Editing a nanobody against an Alkaliphilus DUF4364 protein

The target is a DUF4364 family protein from Alkaliphilus, and the sequence used here may be a single domain of it. The site is mostly helical, with a short stretch of loop, and mixes aromatic and aliphatic side chains with polar and charged ones.

Target sequence: MFTNNSQQLAENKLLLLYILDRIEFPMTNAQVTQFVLENDIMNYFMLQQYLGELKDSKFIVEKQSEKHHIFILTESGKNTLSYFVNRIPKSQVERIDQLLNIQKEKMVKNRQVKADYIKISDDEYLVKLDVIEKDMSLIHLNLSVANNKQAKQICEKWREDAPNLYSQIINLLIE

Starting nanobody (VHH): QVQLQESGGGLVQPGGSLRLSCAASGTIFSMLVLGWYRQAPGKERELVASILSQANTNYAESVEGRFTISRDNVKNTLYLQMNSLKPEDTAMYYCRDLLGSSWGQGTQVTVSS

Structure prediction before any mutation:
Amino acid sequence: MFTNNSQQLAENKLLLLYILDRIEFPMTNAQVTQFVLENDIMNYFMLQQYLGELKDSKFIVEKQSEKHHIFILTESGKNTLSYFVNRIPKSQVERIDQLLNIQKEKMVKNRQVKADYIKISDDEYLVKLDVIEKDMSLIHLNLSVANNKQAKQICEKWREDAPNLYSQIINLLIE
Amino acid sequence: QVQLQESGGGLVQPGGSLRLSCAASGTIFSMLVLGWYRQAPGKERELVASILSQANTNYAESVEGRFTISRDNVKNTLYLQMNSLKPEDTAMYYCRDLLGSSWGQGTQVTVSS
């Protein structure tokens, strides 16, 4: 009836590293906590204990980004996960991959897309483009363009295709 | 359950050297991610060094260049070579299984003239 606590502890820490590694963009502490609890991966007290231990061992760091704290895997954490990922039961890895894909799709659907422009002068229009998710600005662009047609086309394209445009911008800057 | 036993501590003069050892039993040694922690009087435990493999080591800034962590998977032993010791290195030194919960009992290192 009792499980081996040492093996379960290591598997749970590796599972947390796996979750943090597979998220394409940093999640806040609150987003990680919500994901773990909603999907019954572990209880709140175990989660906070394991996150604390991972920070103490320098496998993750907590950084302030804008108004929120996010978790980032260190090189040590990534290397450790890569070495021991096979210790995580394959069924758990597959389950987590499916849940993360569902969460990623929900986050895309819940995004607020904003596009507006104002005329500054006869030859200058300021375009403001935003993607916001649950009070977190994912991207904010201010563009100066020469005429109303350009400003209007940019806003219309953004409203139609912001998720794809956001992804392309990120990929261009990461490369 | 992993059992860890440190040894090799002692009294040493500033600028001296010590080599700490940690014997591990109760599991396959190569499955462990191991580290050395230290705790000075009145301070919290801090990670000094960790090792995944000989090519994957990490050090606290305060000891980098002076301390070397290594492991011998044949002897199931973790080592910490401490060179150019300073009075601020005085602490109880512990080895730990970083993925598990196991700690050693500690070995005292005292650096004083």

All the structures and changes in binding described here are computed by a model, with nothing measured. Residues are numbered sequentially along each chain, so positions do not follow an antibody numbering scheme.

In the starting complex, the nanobody's CDR3 sets L98 against target S57 and F59, and L99 against target A10, L14, T80 and F84. The backbone at L98 and G100 hydrogen bonds to target K13, while R96 forms a salt bridge with target D56. From CDR2, L52 rests on target N79, Y83 and F84, and N56 hydrogen bonds to N79. In CDR1, M31 meets target R87 and V33 meets target F84. The framework takes part too, with Y37 hydrogen bonding to target D56 and S57, and L47 lying against target S57 and K58. Each design is made from the best one so far, which I call the incumbent.

The first design combines S53I in CDR2 with L99I in CDR3, and predicted binding is much weaker. Binder S53 has no steady target contact to lose, whereas L99 sits among target A10, L14, T80 and F84. Isoleucine is just as hydrophobic as leucine but branches closer to the backbone, so it may fit that spot poorly. The model cannot place this variant reliably, though, and the two edits cannot be judged separately. The starting nanobody remains the incumbent.

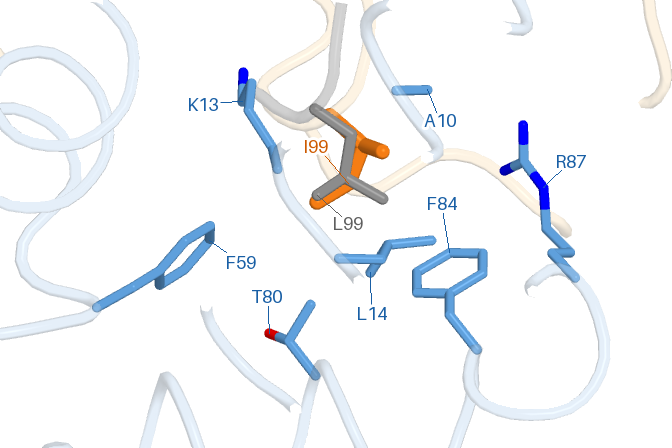
L99I is shown among target residues including A10, L14, T80 and F84, with the old side chain gray, the new one orange and the target's residues blue. Here and below, any dashes link polar atoms that lie close in one sampled model; the text goes by what most predictions agree on, which may be fewer bonds.

With L52Q in CDR2, predicted affinity decreases sharply. The leucine lies against target N79 and the rings of Y83 and F84, and the glutamine variant has no dependable pose. A likely reason is that an amide gives up favorable contact with water to cover those rings and gets little in return.

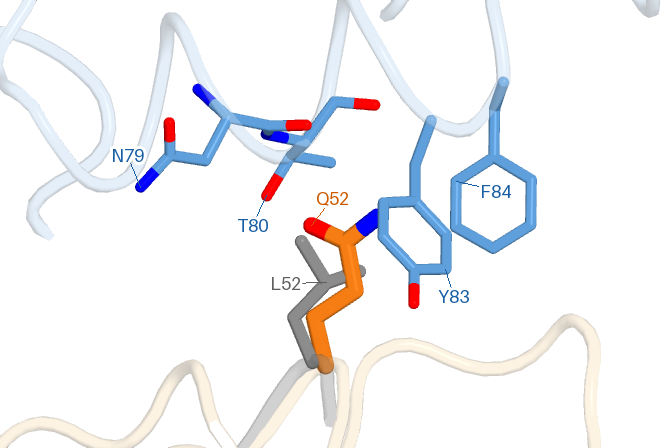
L52Q is laid onto the earlier design's pose beside target N79, T80, Y83 and F84.

L52I, at the same position, gives weaker predicted binding, though the loss is smaller than with glutamine. Again there is no trustworthy complex from which to read new contacts. Keeping a hydrocarbon next to target Y83 and F84 is apparently not enough, which suggests that leucine's shape matters as well.

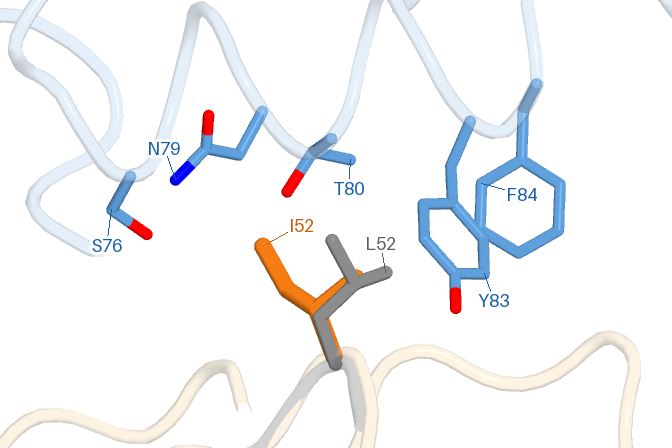
L52I is overlaid on the earlier design's pose with target S76, N79, T80, Y83 and F84.

Next is R96G in CDR3, and predicted affinity decreases. The arginine has mixed surroundings, forming a salt bridge with target D56 while sitting near the positive charge of target K13. Glycine removes both the attraction and the possible repulsion, and the binding pose becomes uncertain. My reading is that the salt bridge is worth more than the repulsion costs, although extra loop flexibility could also contribute.

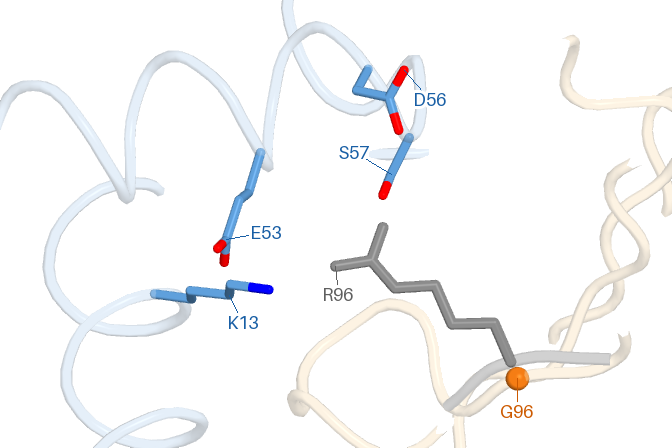
R96G is placed on the earlier design's pose near target K13, E53, D56 and S57.

M31Q in CDR1 makes predicted binding stronger. Methionine both leans on target R87 and makes a backbone hydrogen bond to it, while glutamine keeps only the hydrogen bond. The contacts therefore do not explain the gain, although a polar side chain may be more comfortable beside a charged arginine. This design becomes the incumbent.

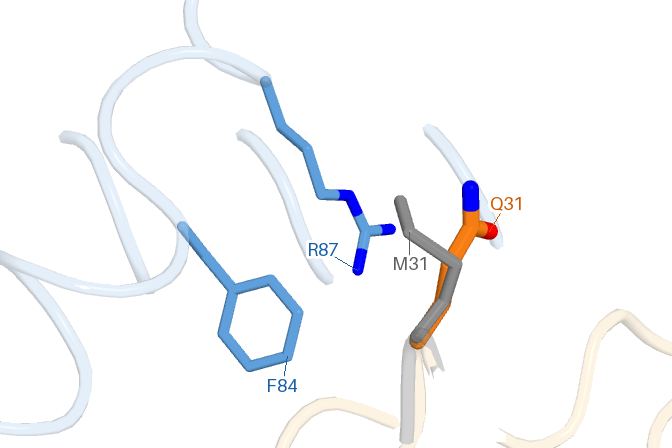
M31Q is shown beside target F84 and R87.

Adding A55P in CDR2 and S101G in CDR3 increases predicted affinity. Position 55 has no steady target contact as either alanine or proline, and position 101 goes from grazing target L9 to grazing target K13. Elsewhere, binder S102 gains a hydrogen bond to target S6, while binder Y37 loses its bond to the backbone of target D56 and binder G100 loses its backbone bond to target K13. Proline restricts a backbone and glycine frees it, so the benefit may lie in loop shape, but neither edit can be credited alone. Both are carried forward along with M31Q.

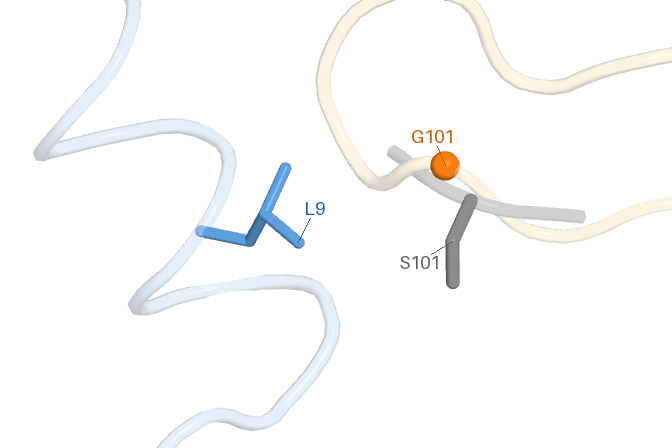
S101G is shown with target L9.

Predicted binding is far weaker with L98G in CDR3. In the incumbent, this leucine covers target S57 and F59 while its backbone hydrogen bonds to target K13. Glycine could in principle still make that bond, yet no reliable pose emerges. The side chain probably supplies important packing and may also hold the backbone in place for the bond.

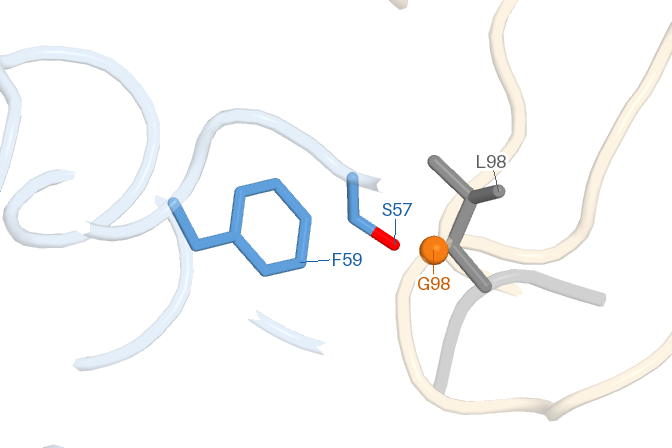
L98G is shown next to target S57 and F59.

The next design pairs L52V in CDR2 with G100N in CDR3, and predicted affinity decreases greatly. Valine contacts target T80 and Y83, giving up leucine's contacts with N79 and F84. Asparagine settles against target S6, where glycine only brushes S6, L9 and A10. Binder S53 and N56 gain packing against target Y83 and N79, respectively. However, binder R96 loses a salt bridge that it makes to target E53 in the incumbent, L99 leaves target T80, and S102 loses its bond to target S6. The shorter valine may cover the aromatic patch less well, but either edit could be behind this wider rearrangement.

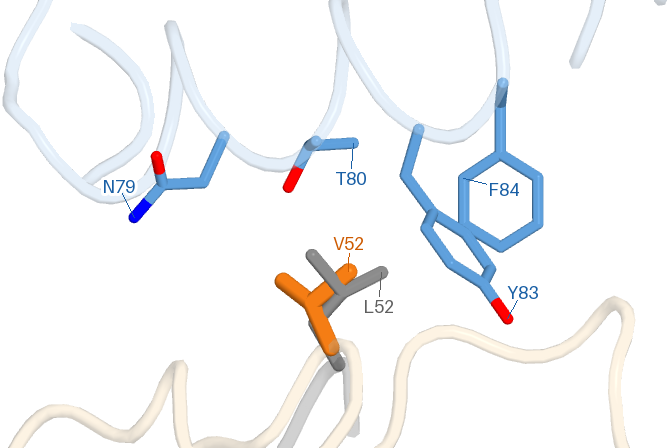
L52V is shown with target N79, T80, Y83 and F84.

R96T and L99R together, both in CDR3, make predicted binding much weaker. Threonine cannot replace the arginine's salt bridges to target E53 and D56. Meanwhile, the new arginine brings a charge to the largely nonpolar spot formed by target A10, L14, T80 and F84. Either change could be costly, and the model finds no convincing arrangement for the pair.

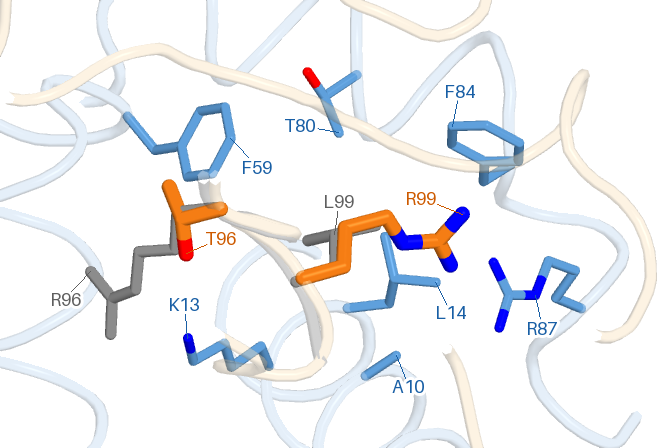
L99R and R96T are laid onto the earlier design's pose, with target residues including A10, K13, L14, T80 and F84.

Q31M restores the starting residue in CDR1, and predicted affinity decreases. Methionine regains its packing against target R87, and the backbone hydrogen bond is present either way. This agrees with the earlier comparison, now with P55 and G101 in place, and shows that an extra contact need not mean a better prediction. Q31 stays.

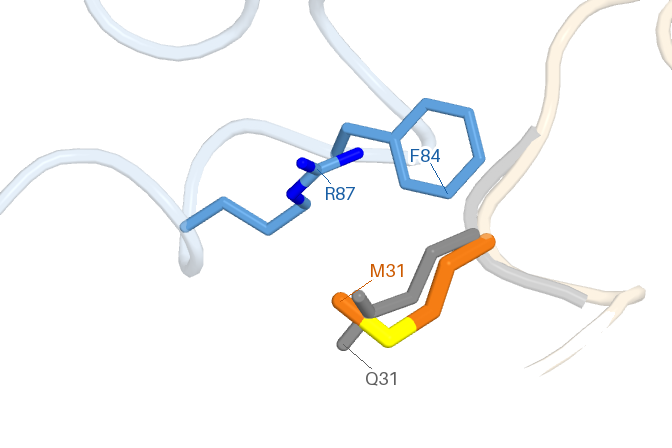
Q31M is shown near target F84 and R87.

With L52F in CDR2, predicted binding is far weaker. An aromatic ring might seem a natural partner for target Y83 and F84, which the leucine already touches along with N79, but the variant cannot be positioned with confidence. Taken with the glutamine and isoleucine results, this suggests a spot that needs a nonpolar side chain of a particular size and shape, with phenylalanine perhaps too bulky or rigid.

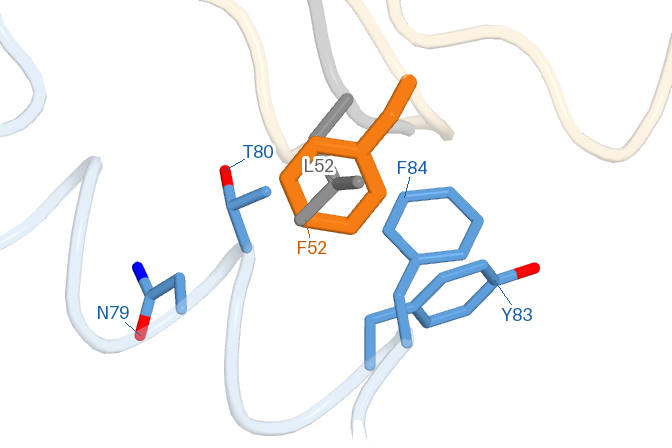
L52F is shown against target N79, T80, Y83 and F84.

Combining V33I in CDR1 with G100S in CDR3 brings a large decrease in predicted affinity. In the incumbent, V33 nestles against target F59 and F84, and G100 skims target S6, L9 and A10. Each edit adds a little bulk, and serine also narrows the backbone angles available to the loop. Crowding or strain is plausible, but with no reliable pose and no single-edit variants, the cause remains open.

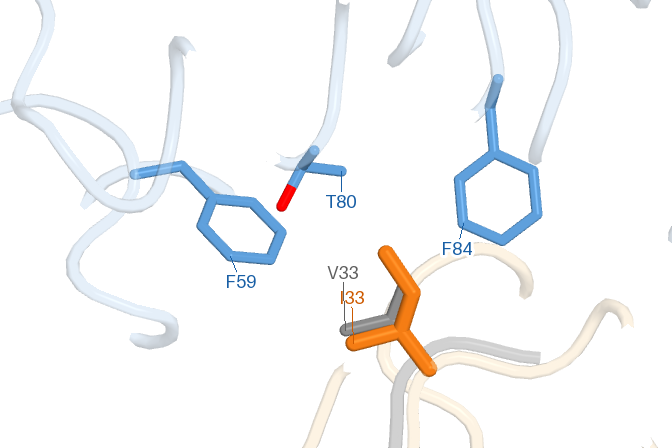
V33I is shown beside target F59, T80 and F84.

L98Y in CDR3 leaves predicted binding much weaker. Tyrosine puts a large ring and a hydroxyl where leucine meets target S57 and F59, and the model no longer settles on a complex. Since glycine also fares badly here, the position appears to suit a medium-sized hydrophobic side chain.

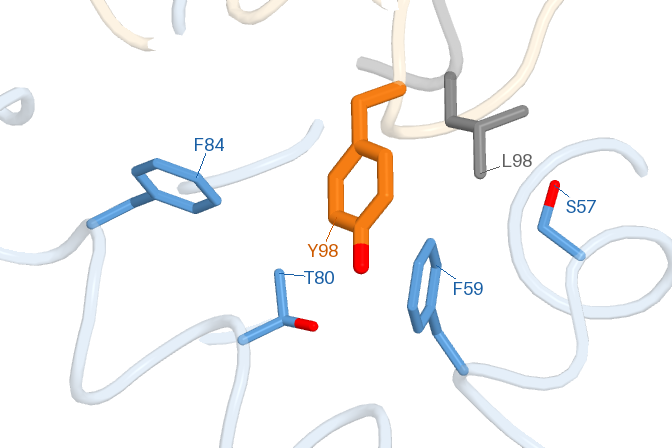
L98Y is shown with target S57, F59, T80 and F84.

After Q31D in CDR1, predicted affinity is essentially unchanged. Aspartate keeps the backbone hydrogen bond to target R87, and elsewhere binder Q1 gains a hydrogen bond to target S6. No salt bridge with R87 appears, despite the opposite charges. The result fits a preference for polarity at position 31, with no added reward for negative charge. The incumbent keeps Q31.

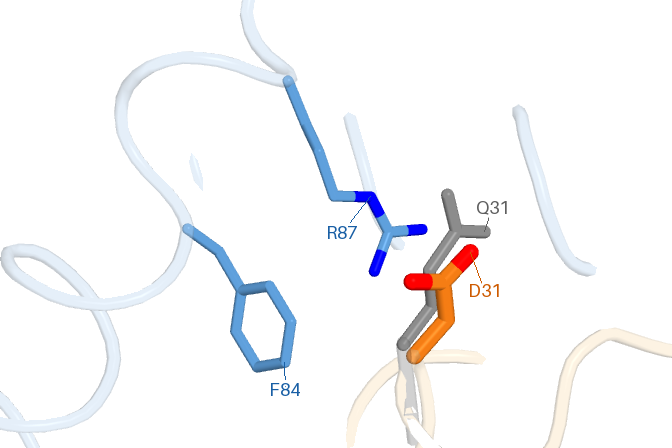
Q31D is shown next to target F84 and R87.

Predicted binding is far weaker when L99F and G101D are made together in CDR3. Phenylalanine needs more room than leucine among target A10, L14, T80 and F84. Aspartate might be expected to attract target K13, which G101 lightly touches, but it also removes glycine's flexibility. The resulting pose is too uncertain to interpret, and the loss cannot be assigned to one edit.

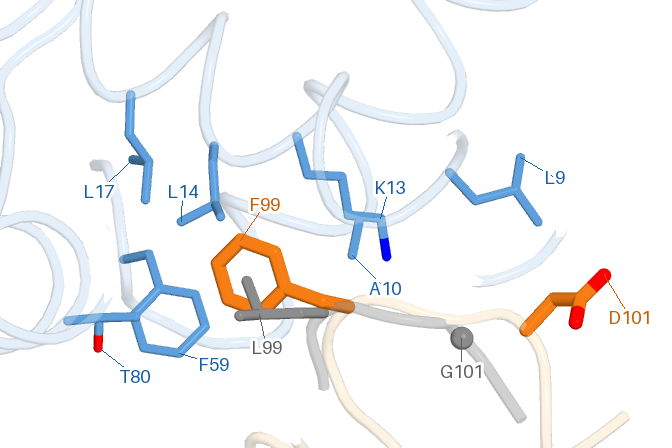
L99F and G101D are shown among target L9, A10, K13, L14, L17, F59 and T80.

With S53M in CDR2, predicted affinity increases. Serine makes no lasting contact with the target, whereas methionine reaches target Y83. Its long, flexible, sulfur-containing side chain is well suited to lying against an aromatic ring. Binder N56 loses its hydrogen bond to target N79, so the new packing presumably outweighs that loss. This design becomes the incumbent.

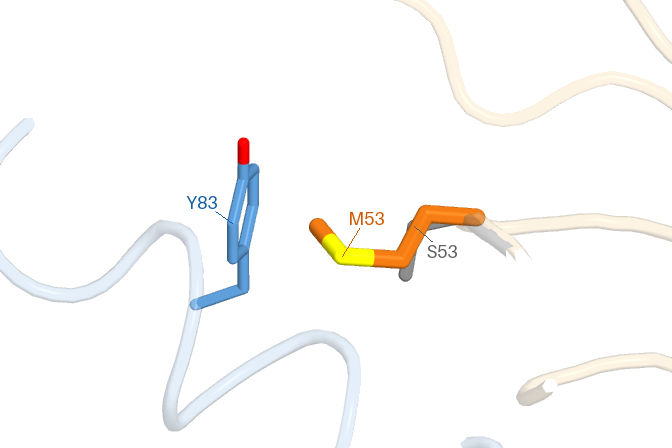
S53M is shown beside target Y83.

The best design overall carries M31Q, S53M, A55P and S101G. Its predicted binding is much stronger than that of the starting nanobody, and its interface is modelled with confidence.

Final sequence: QVQLQESGGGLVQPGGSLRLSCAASGTIFSQLVLGWYRQAPGKERELVASILMQPNTNYAESVEGRFTISRDNVKNTLYLQMNSLKPEDTAMYYCRDLLGGSWGQGTQVTVSS

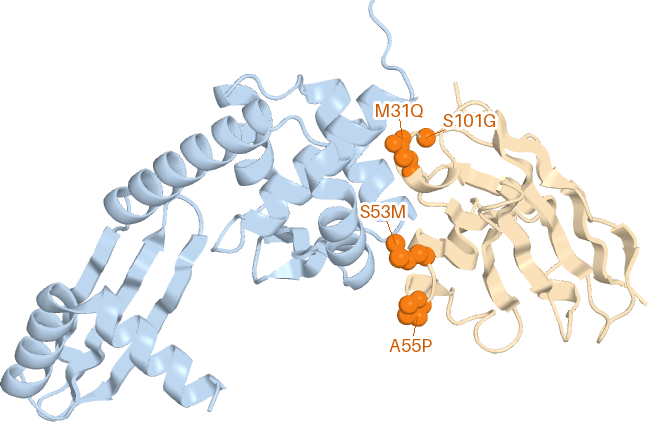
The whole final complex is shown with the target pale blue, the binder pale orange and the side chains that differ from the start as orange spheres.

For this target, the predictions favor a closely fitted hydrophobic center. Binder L52 covers target N79, Y83 and F84, binder L98 covers target S57 and F59, and leucine outperforms every alternative tried at both positions. Binder V33 and L99 complete the packing around target F59 and F84, with L99 also reaching A10, L14 and T80. Both look worth keeping, though they are only changed alongside other edits. Around that center, the predictions favor arginine at 96 to pair with target E53 and D56, a polar residue at 31 beside target R87, and methionine at 53 against target Y83. P55 and G101 are favored as a pair, while framework Y37 and L47 supply contacts whose importance is untested.

The changes to avoid, by these predictions, are making position 52 polar, beta-branched or aromatic, stripping or enlarging the side chain at 98, and removing the arginine at 96. The modelled gains come from the edges of the interface, with the central leucines left in place.